Client: My target is a DUF3892 domain-containing protein from the Patescibacteria group, possibly just one domain of it, and my binder is an antibody Fv.

Target: MTKHRITHIRKPNTYSSLEHITHVKYDDAVHSREHVIRLIEAKTDSFYVQEGGEYSDVHVIHPHYGSPYIRTAADSDGEKRDNLLSLPQC

Starting binder: VH: QVQLQQSGPELVRPGVSVKISCKGSGHNDTDWVDHWVRQSHVKSLEWIGVILLNDPAMNYNQRFKGKATMTVDKSSSTAYLELARLTSEDSAIYYCSRGPLGLYFLLPYWGQGTTLTVSS VL: DIMLTQSPLSLPVSLGDQASISCRSSQGSDDYNGNDDLEWYLQKPGQSPKLLIYKASERESGVPDRFSGSGSGTDFILKISRVEAEDLGVYYCFQGYPSQATFGGGTKLEIK

This is the structural model for those sequences.
């Protein structure tokens, strides 16, 4: 399985939540979230975020309303925000 | 109705390669994945890998890296499995299975199987 | 690697009996959407496998309601409430998450 480190995100503004991330950067290129979702769901590729030596896997959420989006696994009971949201914007 | 037709049985000698085909019909032009699975008397069902029909993305079971090579011809909806450096341990029935892209790894449609016999 | 352990390996029954088949995963199958990514397949003699159950408990279209799946996390069960002759064959559990799909070793449902 091909593994990719996401280093940057794109969202409309600083306060935008996870479901408004439209693009990510990995392998020195910007990719749409739809492309990332397609690869995750095909089980051909996996994606992760690495912050301060901590690895967080990226997975897909299918909300009751709205389009599918990506997030990391937050193992704490909401005590720390999603590692995707802490990435710099691109 | 989705249908998968595999190439016919193969009887080959050790050390050669073989290429099995899986032609699909009846599915739409959205994202689909093709799975390869083998069934031997000894090890039952083993997942070989998955390939995305509309993209060059694929994932192999570690046990089959270097043994198996998956390719697709999108224009004919045909997936291929090439098996290299065959030994008698590769004798098995090889299935393709195909499903729509989605959150779950579903194997709803299956080919009829291709029997591979490797004998000295 | 993820391992799926099925039990029993062989399950002799009489027609009309209830049957239960166990599948234990070495790792959880959570899809992060509240579902388990665990499937059940039946392979009748001379045939390709056929999907019966997905998401641990959802019946595929055309599967009789005497088939039911249950369980979560690492422990899963397939039940057949009244075994019929057409139900005989080998049952496999299957898990595609987190990144490498694997089948269980199979459970042969056969007549006593």

Where does it sit?

Consultant: It is modelled over the target's helical R38, E41 and A42, the loop residues M1, K43 and T44, and the stretch from H59 to H62. All structures and binding outcomes here are computed, not measured. HC and LC mark the binder's heavy and light chains, each numbered sequentially. The template is the best design so far.

Client: The first round is LC N33->L + LC S99->M. N33 hydrogen-bonds to the backbone of target V60 and H62, while S99 grazes target M1. Does this variant outperform the template?

Consultant: No, it is predicted to underperform badly, with no reliable placement on the target. Leucine cannot make asparagine's side-chain hydrogen bonds, but either mutation could be responsible.

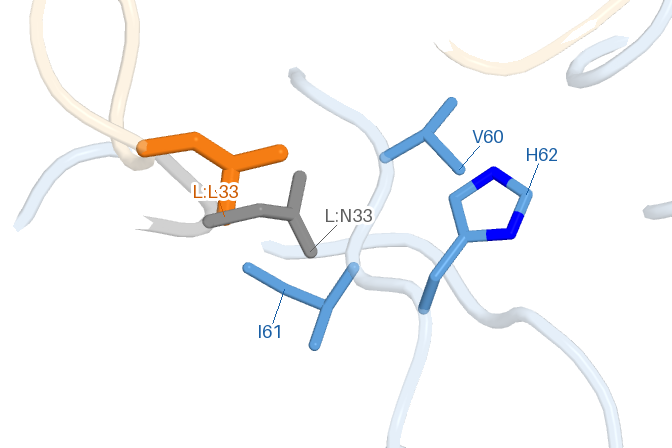
LC N33->L laid onto the template's pose near target V60, I61 and H62, with the old side chain gray, the new one orange and target residues blue. The close-ups each come from a single predicted structure, whose polar contacts are dashed; only those that persist from model to model count as bonds in the text.

Client: Give me a call on LC N33->V alone, at that same hydrogen-bonding position: keep, cut or indifferent?

Consultant: Cut; predicted binding worsens sharply, and the pose is again uncertain. This isolates the position and suggests that the target backbone needs a polar partner here.

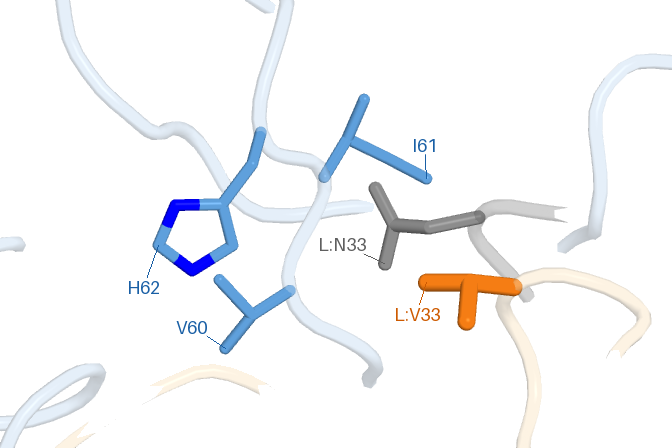
LC N33->V beside target V60, I61 and H62.

Client: HC G102, in CDR-H3, just brushes target E41. Is HC G102->M an upgrade?

Consultant: No, a large predicted downgrade, without a dependable complex. There may be no room for a side chain, or the loop may need glycine's backbone freedom.

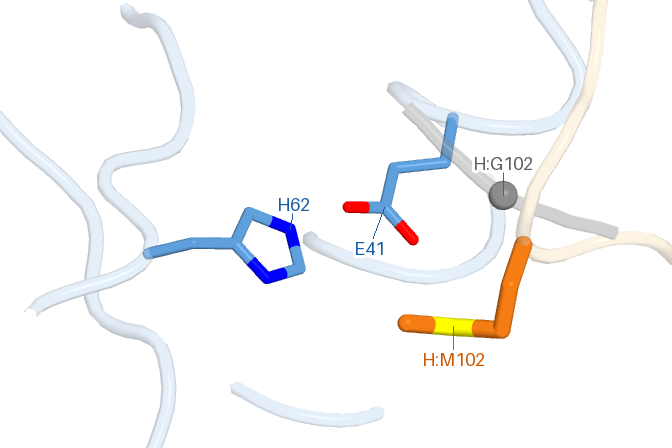
HC G102->M laid onto the template's pose near target E41 and H62.

Client: HC N59 hydrogen-bonds to the backbone of target M1 and K43 and rests against M1 and T44. Should I prioritize HC N59->I?

Consultant: Deprioritize it; predicted binding falls steeply, and no trustworthy pose emerges. Isoleucine is similar in size but has no amide, so losing those hydrogen bonds is the likely cost.

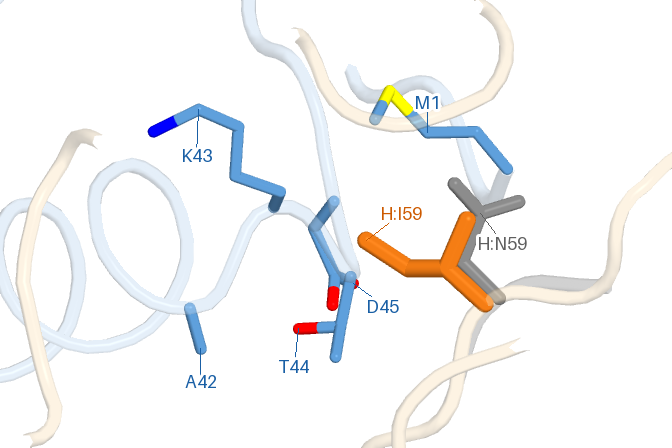
HC N59->I laid onto the template's pose near target M1, A42, K43, T44 and D45.

Client: HC L101 lies against target R38, E41 and A42. Does HC L101->D improve or spoil binding?

Consultant: It is predicted to spoil it severely, leaving the binder's placement unresolved. Aspartate might seem a match for R38, but it probably sacrifices nonpolar contact and brings a negative charge close to E41.

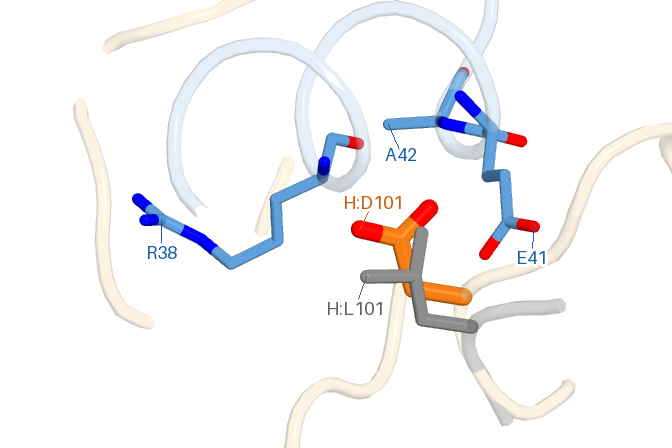
HC L101->D laid onto the template's pose near target R38, E41 and A42.

Client: LC G96 only skims target K43. Is it correct that LC G96->N outperforms the template?

Consultant: No, predicted performance is on par. The asparagine settles against K43, but HC L103 loses its backbone hydrogen bond to that residue. The gain and loss may cancel.

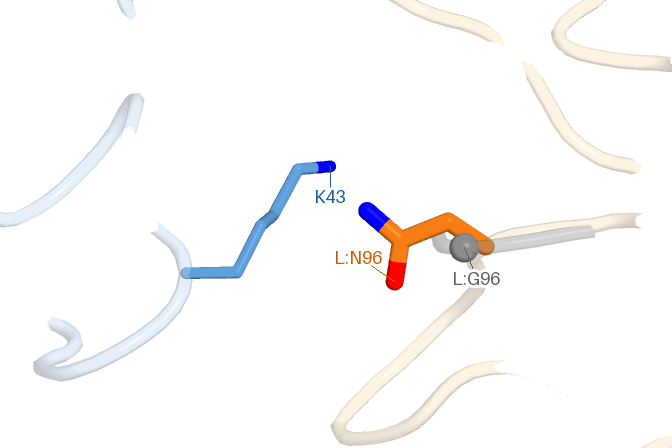
LC G96->N beside target K43.

Client: HC V33 sits against target A42, and HC M58 grazes target T44. What is your call on HC V33->W + HC M58->Y?

Consultant: Cut; modelled binding is far worse, with no credible pose. Tryptophan could crowd the close contact with A42, though I cannot separate its effect from the tyrosine's.

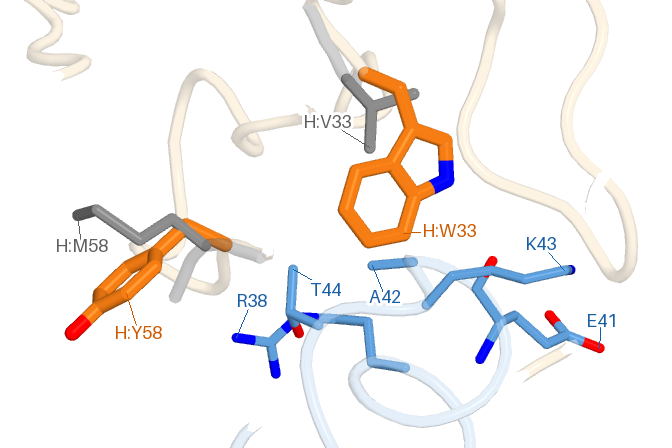
HC V33->W + HC M58->Y laid onto the template's pose near target R38, E41, A42, K43 and T44.

Client: Back to HC L101, against target R38, E41 and A42. Is HC L101->V an upgrade?

Consultant: Yes, a predicted upgrade, and it joins the template. Valine keeps E41 and A42 but drops R38 in this model, so added contact does not explain the gain. A compact nonpolar side chain may simply fit the helix better.

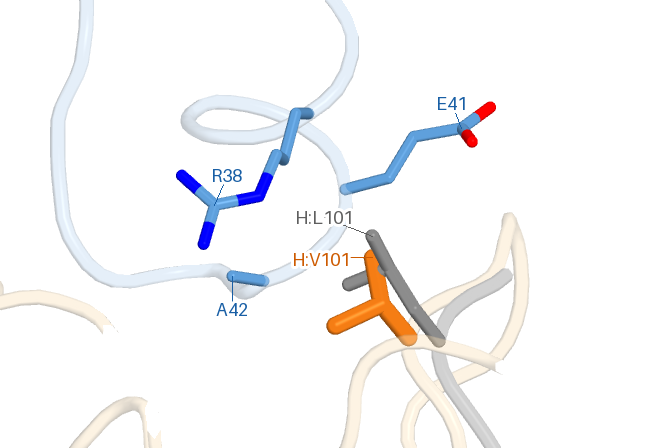
HC L101->V beside target R38, E41 and A42.

Client: In this template, HC D55 lies against target R38 and forms a salt bridge with it. Should I prioritize HC D55->N?

Consultant: No particular reason to; predicted binding is about unchanged. The asparagine only brushes target H35, and HC L52 loses its contact with target A42. The salt bridge appears dispensable, perhaps because it is exposed to water.

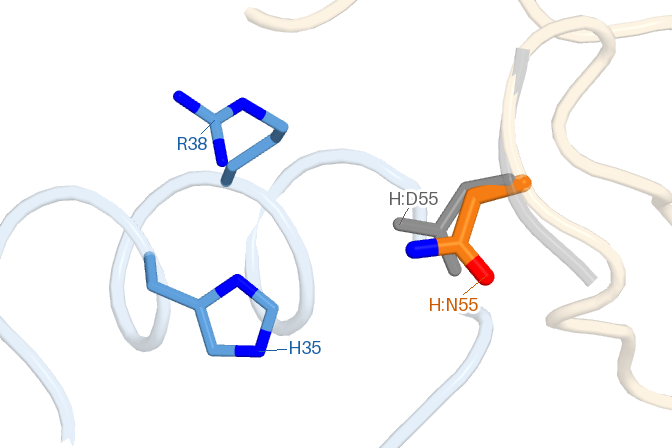
HC D55->N beside target H35 and R38.

Client: HC V101 now rests on target E41 and A42. Does HC V101->Y help or harm?

Consultant: It is predicted to harm binding, so valine stays. Tyrosine keeps both contacts, lies against target R38 and even hydrogen-bonds to it. I infer that accommodating the bulky ring costs more than those additions return.

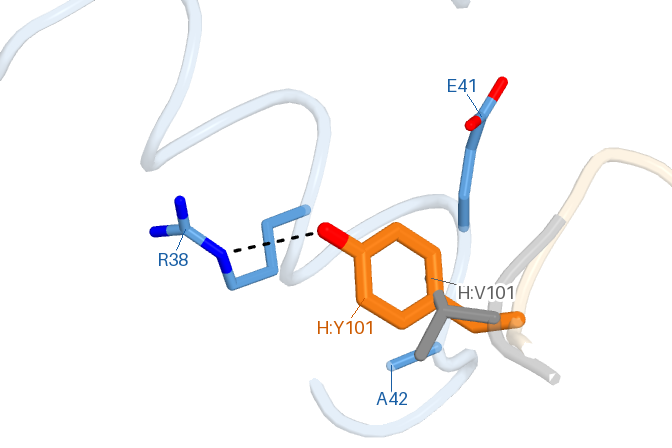
HC V101->Y beside target R38, E41 and A42.

Client: HC N54 has only glancing contact with target R38. Does HC N54->E outperform the template?

Consultant: No, the two are predicted to be level. Glutamate remains at the fringe of R38 and forms no salt bridge. An opposite charge nearby apparently adds little without the geometry to pair up.

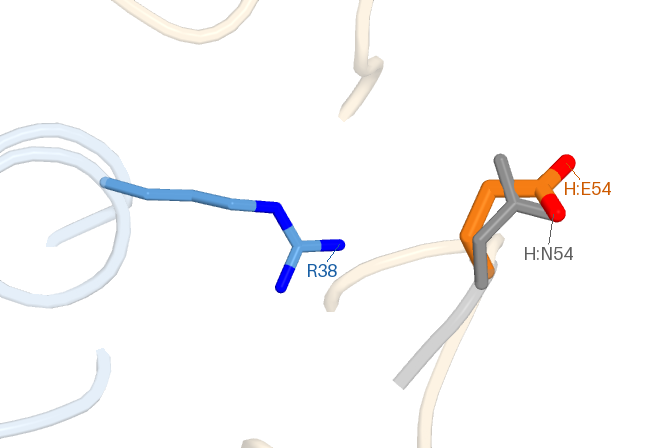
HC N54->E beside target R38.

Client: Keep, cut or indifferent on HC V33->I + HC N59->Q? V33 contacts target A42, while N59 bonds to the backbone of target M1 and K43 and lies against M1 and T44.

Consultant: Cut; predicted binding drops a long way. Isoleucine still meets A42. Glutamine keeps the K43 bond and touches M1, but loses the M1 bond and the T44 contact. Its extra length may misplace the amide, although the isoleucine could also contribute.

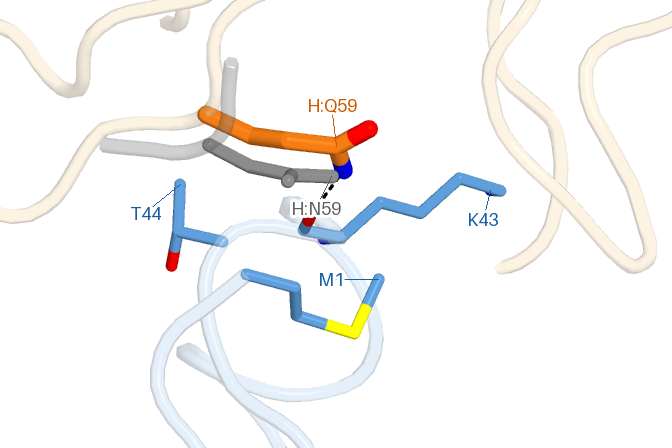
HC N59->Q beside target M1, K43 and T44.

Client: HC M58 makes only marginal contact with target T44. Is HC M58->T an upgrade?

Consultant: More of a sidegrade in the predictions, so the template stands. Threonine touches T44 just as lightly, suggesting that methionine contributes little to the interface.

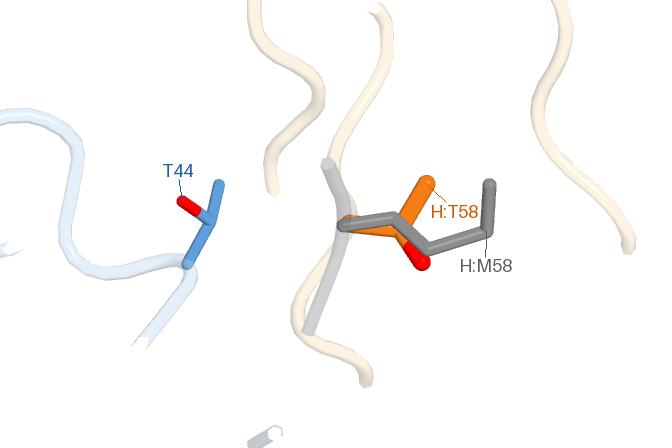
HC M58->T beside target T44.

Client: HC V50 skims target A42, K43 and T44, and HC G102 skims E41 and K43. Should I prioritize HC V50->L + HC G102->N?

Consultant: Deprioritize it; predicted binding falls heavily, and the complex cannot be placed reliably. Both mutations add bulk close to the target. That fits the earlier trouble with replacing G102, but V50's share is unknown.

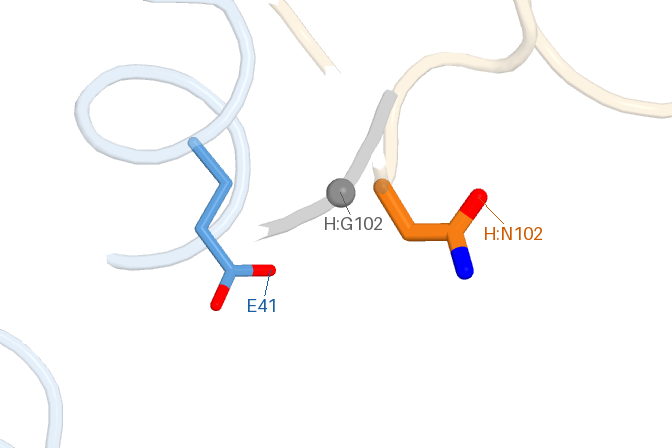
HC G102->N laid onto the template's pose near target E41.

Client: HC M58 grazes target T44, and HC Y104 grazes target K43. Does HC M58->K + HC Y104->P improve or spoil binding?

Consultant: It is predicted to improve it, and both enter the template. Lysine still only brushes T44, and proline has no lasting target contact, so their contacts do not explain the gain. Proline might stiffen CDR-H3 in a useful shape, but neither mutation can be credited alone.

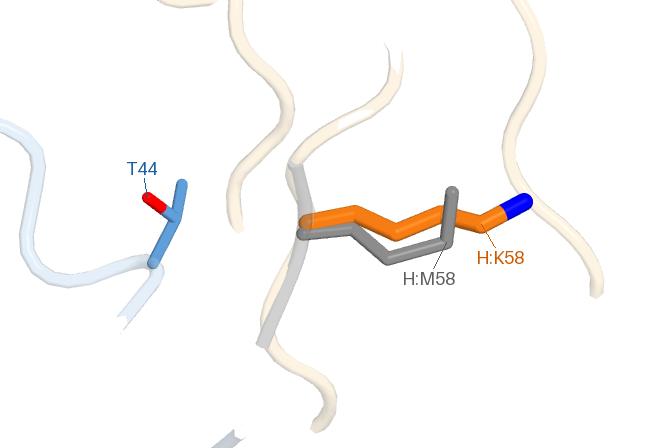
HC M58->K beside target T44.

Client: Which design is best overall?

Consultant: The one carrying HC M58->K + HC L101->V + HC Y104->P. Its predicted binding is far better than the starting design's, and its modelled interface is confident.

Final binder: VH: QVQLQQSGPELVRPGVSVKISCKGSGHNDTDWVDHWVRQSHVKSLEWIGVILLNDPAKNYNQRFKGKATMTVDKSSSTAYLELARLTSEDSAIYYCSRGPVGLPFLLPYWGQGTTLTVSS VL: DIMLTQSPLSLPVSLGDQASISCRSSQGSDDYNGNDDLEWYLQKPGQSPKLLIYKASERESGVPDRFSGSGSGTDFILKISRVEAEDLGVYYCFQGYPSQATFGGGTKLEIK

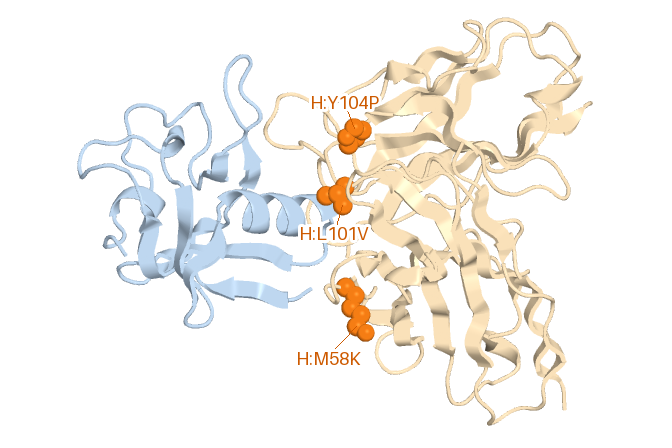
The whole final complex, with the target pale blue, the binder pale orange and side chains that differ from the start as orange spheres.

Client: So what does this target want from a binder?

Consultant: The predictions favor asparagines that hydrogen-bond to its backbone: LC N33 at target V60 and H62, and HC N59 at target M1 and K43. Along the helix they favor modest nonpolar side chains, especially HC V101, which meets R38, E41 and A42 in the final model, with HC V33 and HC L52 also on A42.

HC D31 and HC D55 pair with target R38, though the D55 charge appears optional. Target K43 is held by HC F105 and the backbone of LC G96, while HC L103 meets target E41 and H62, and LC Y32 meets target H59. The predictions also favor keeping glycine at HC 102, and HC K58 and HC P104 as a pair.

They argue against nonpolar replacements for either anchoring asparagine, aspartate or tyrosine at HC 101, and added bulk at HC 102.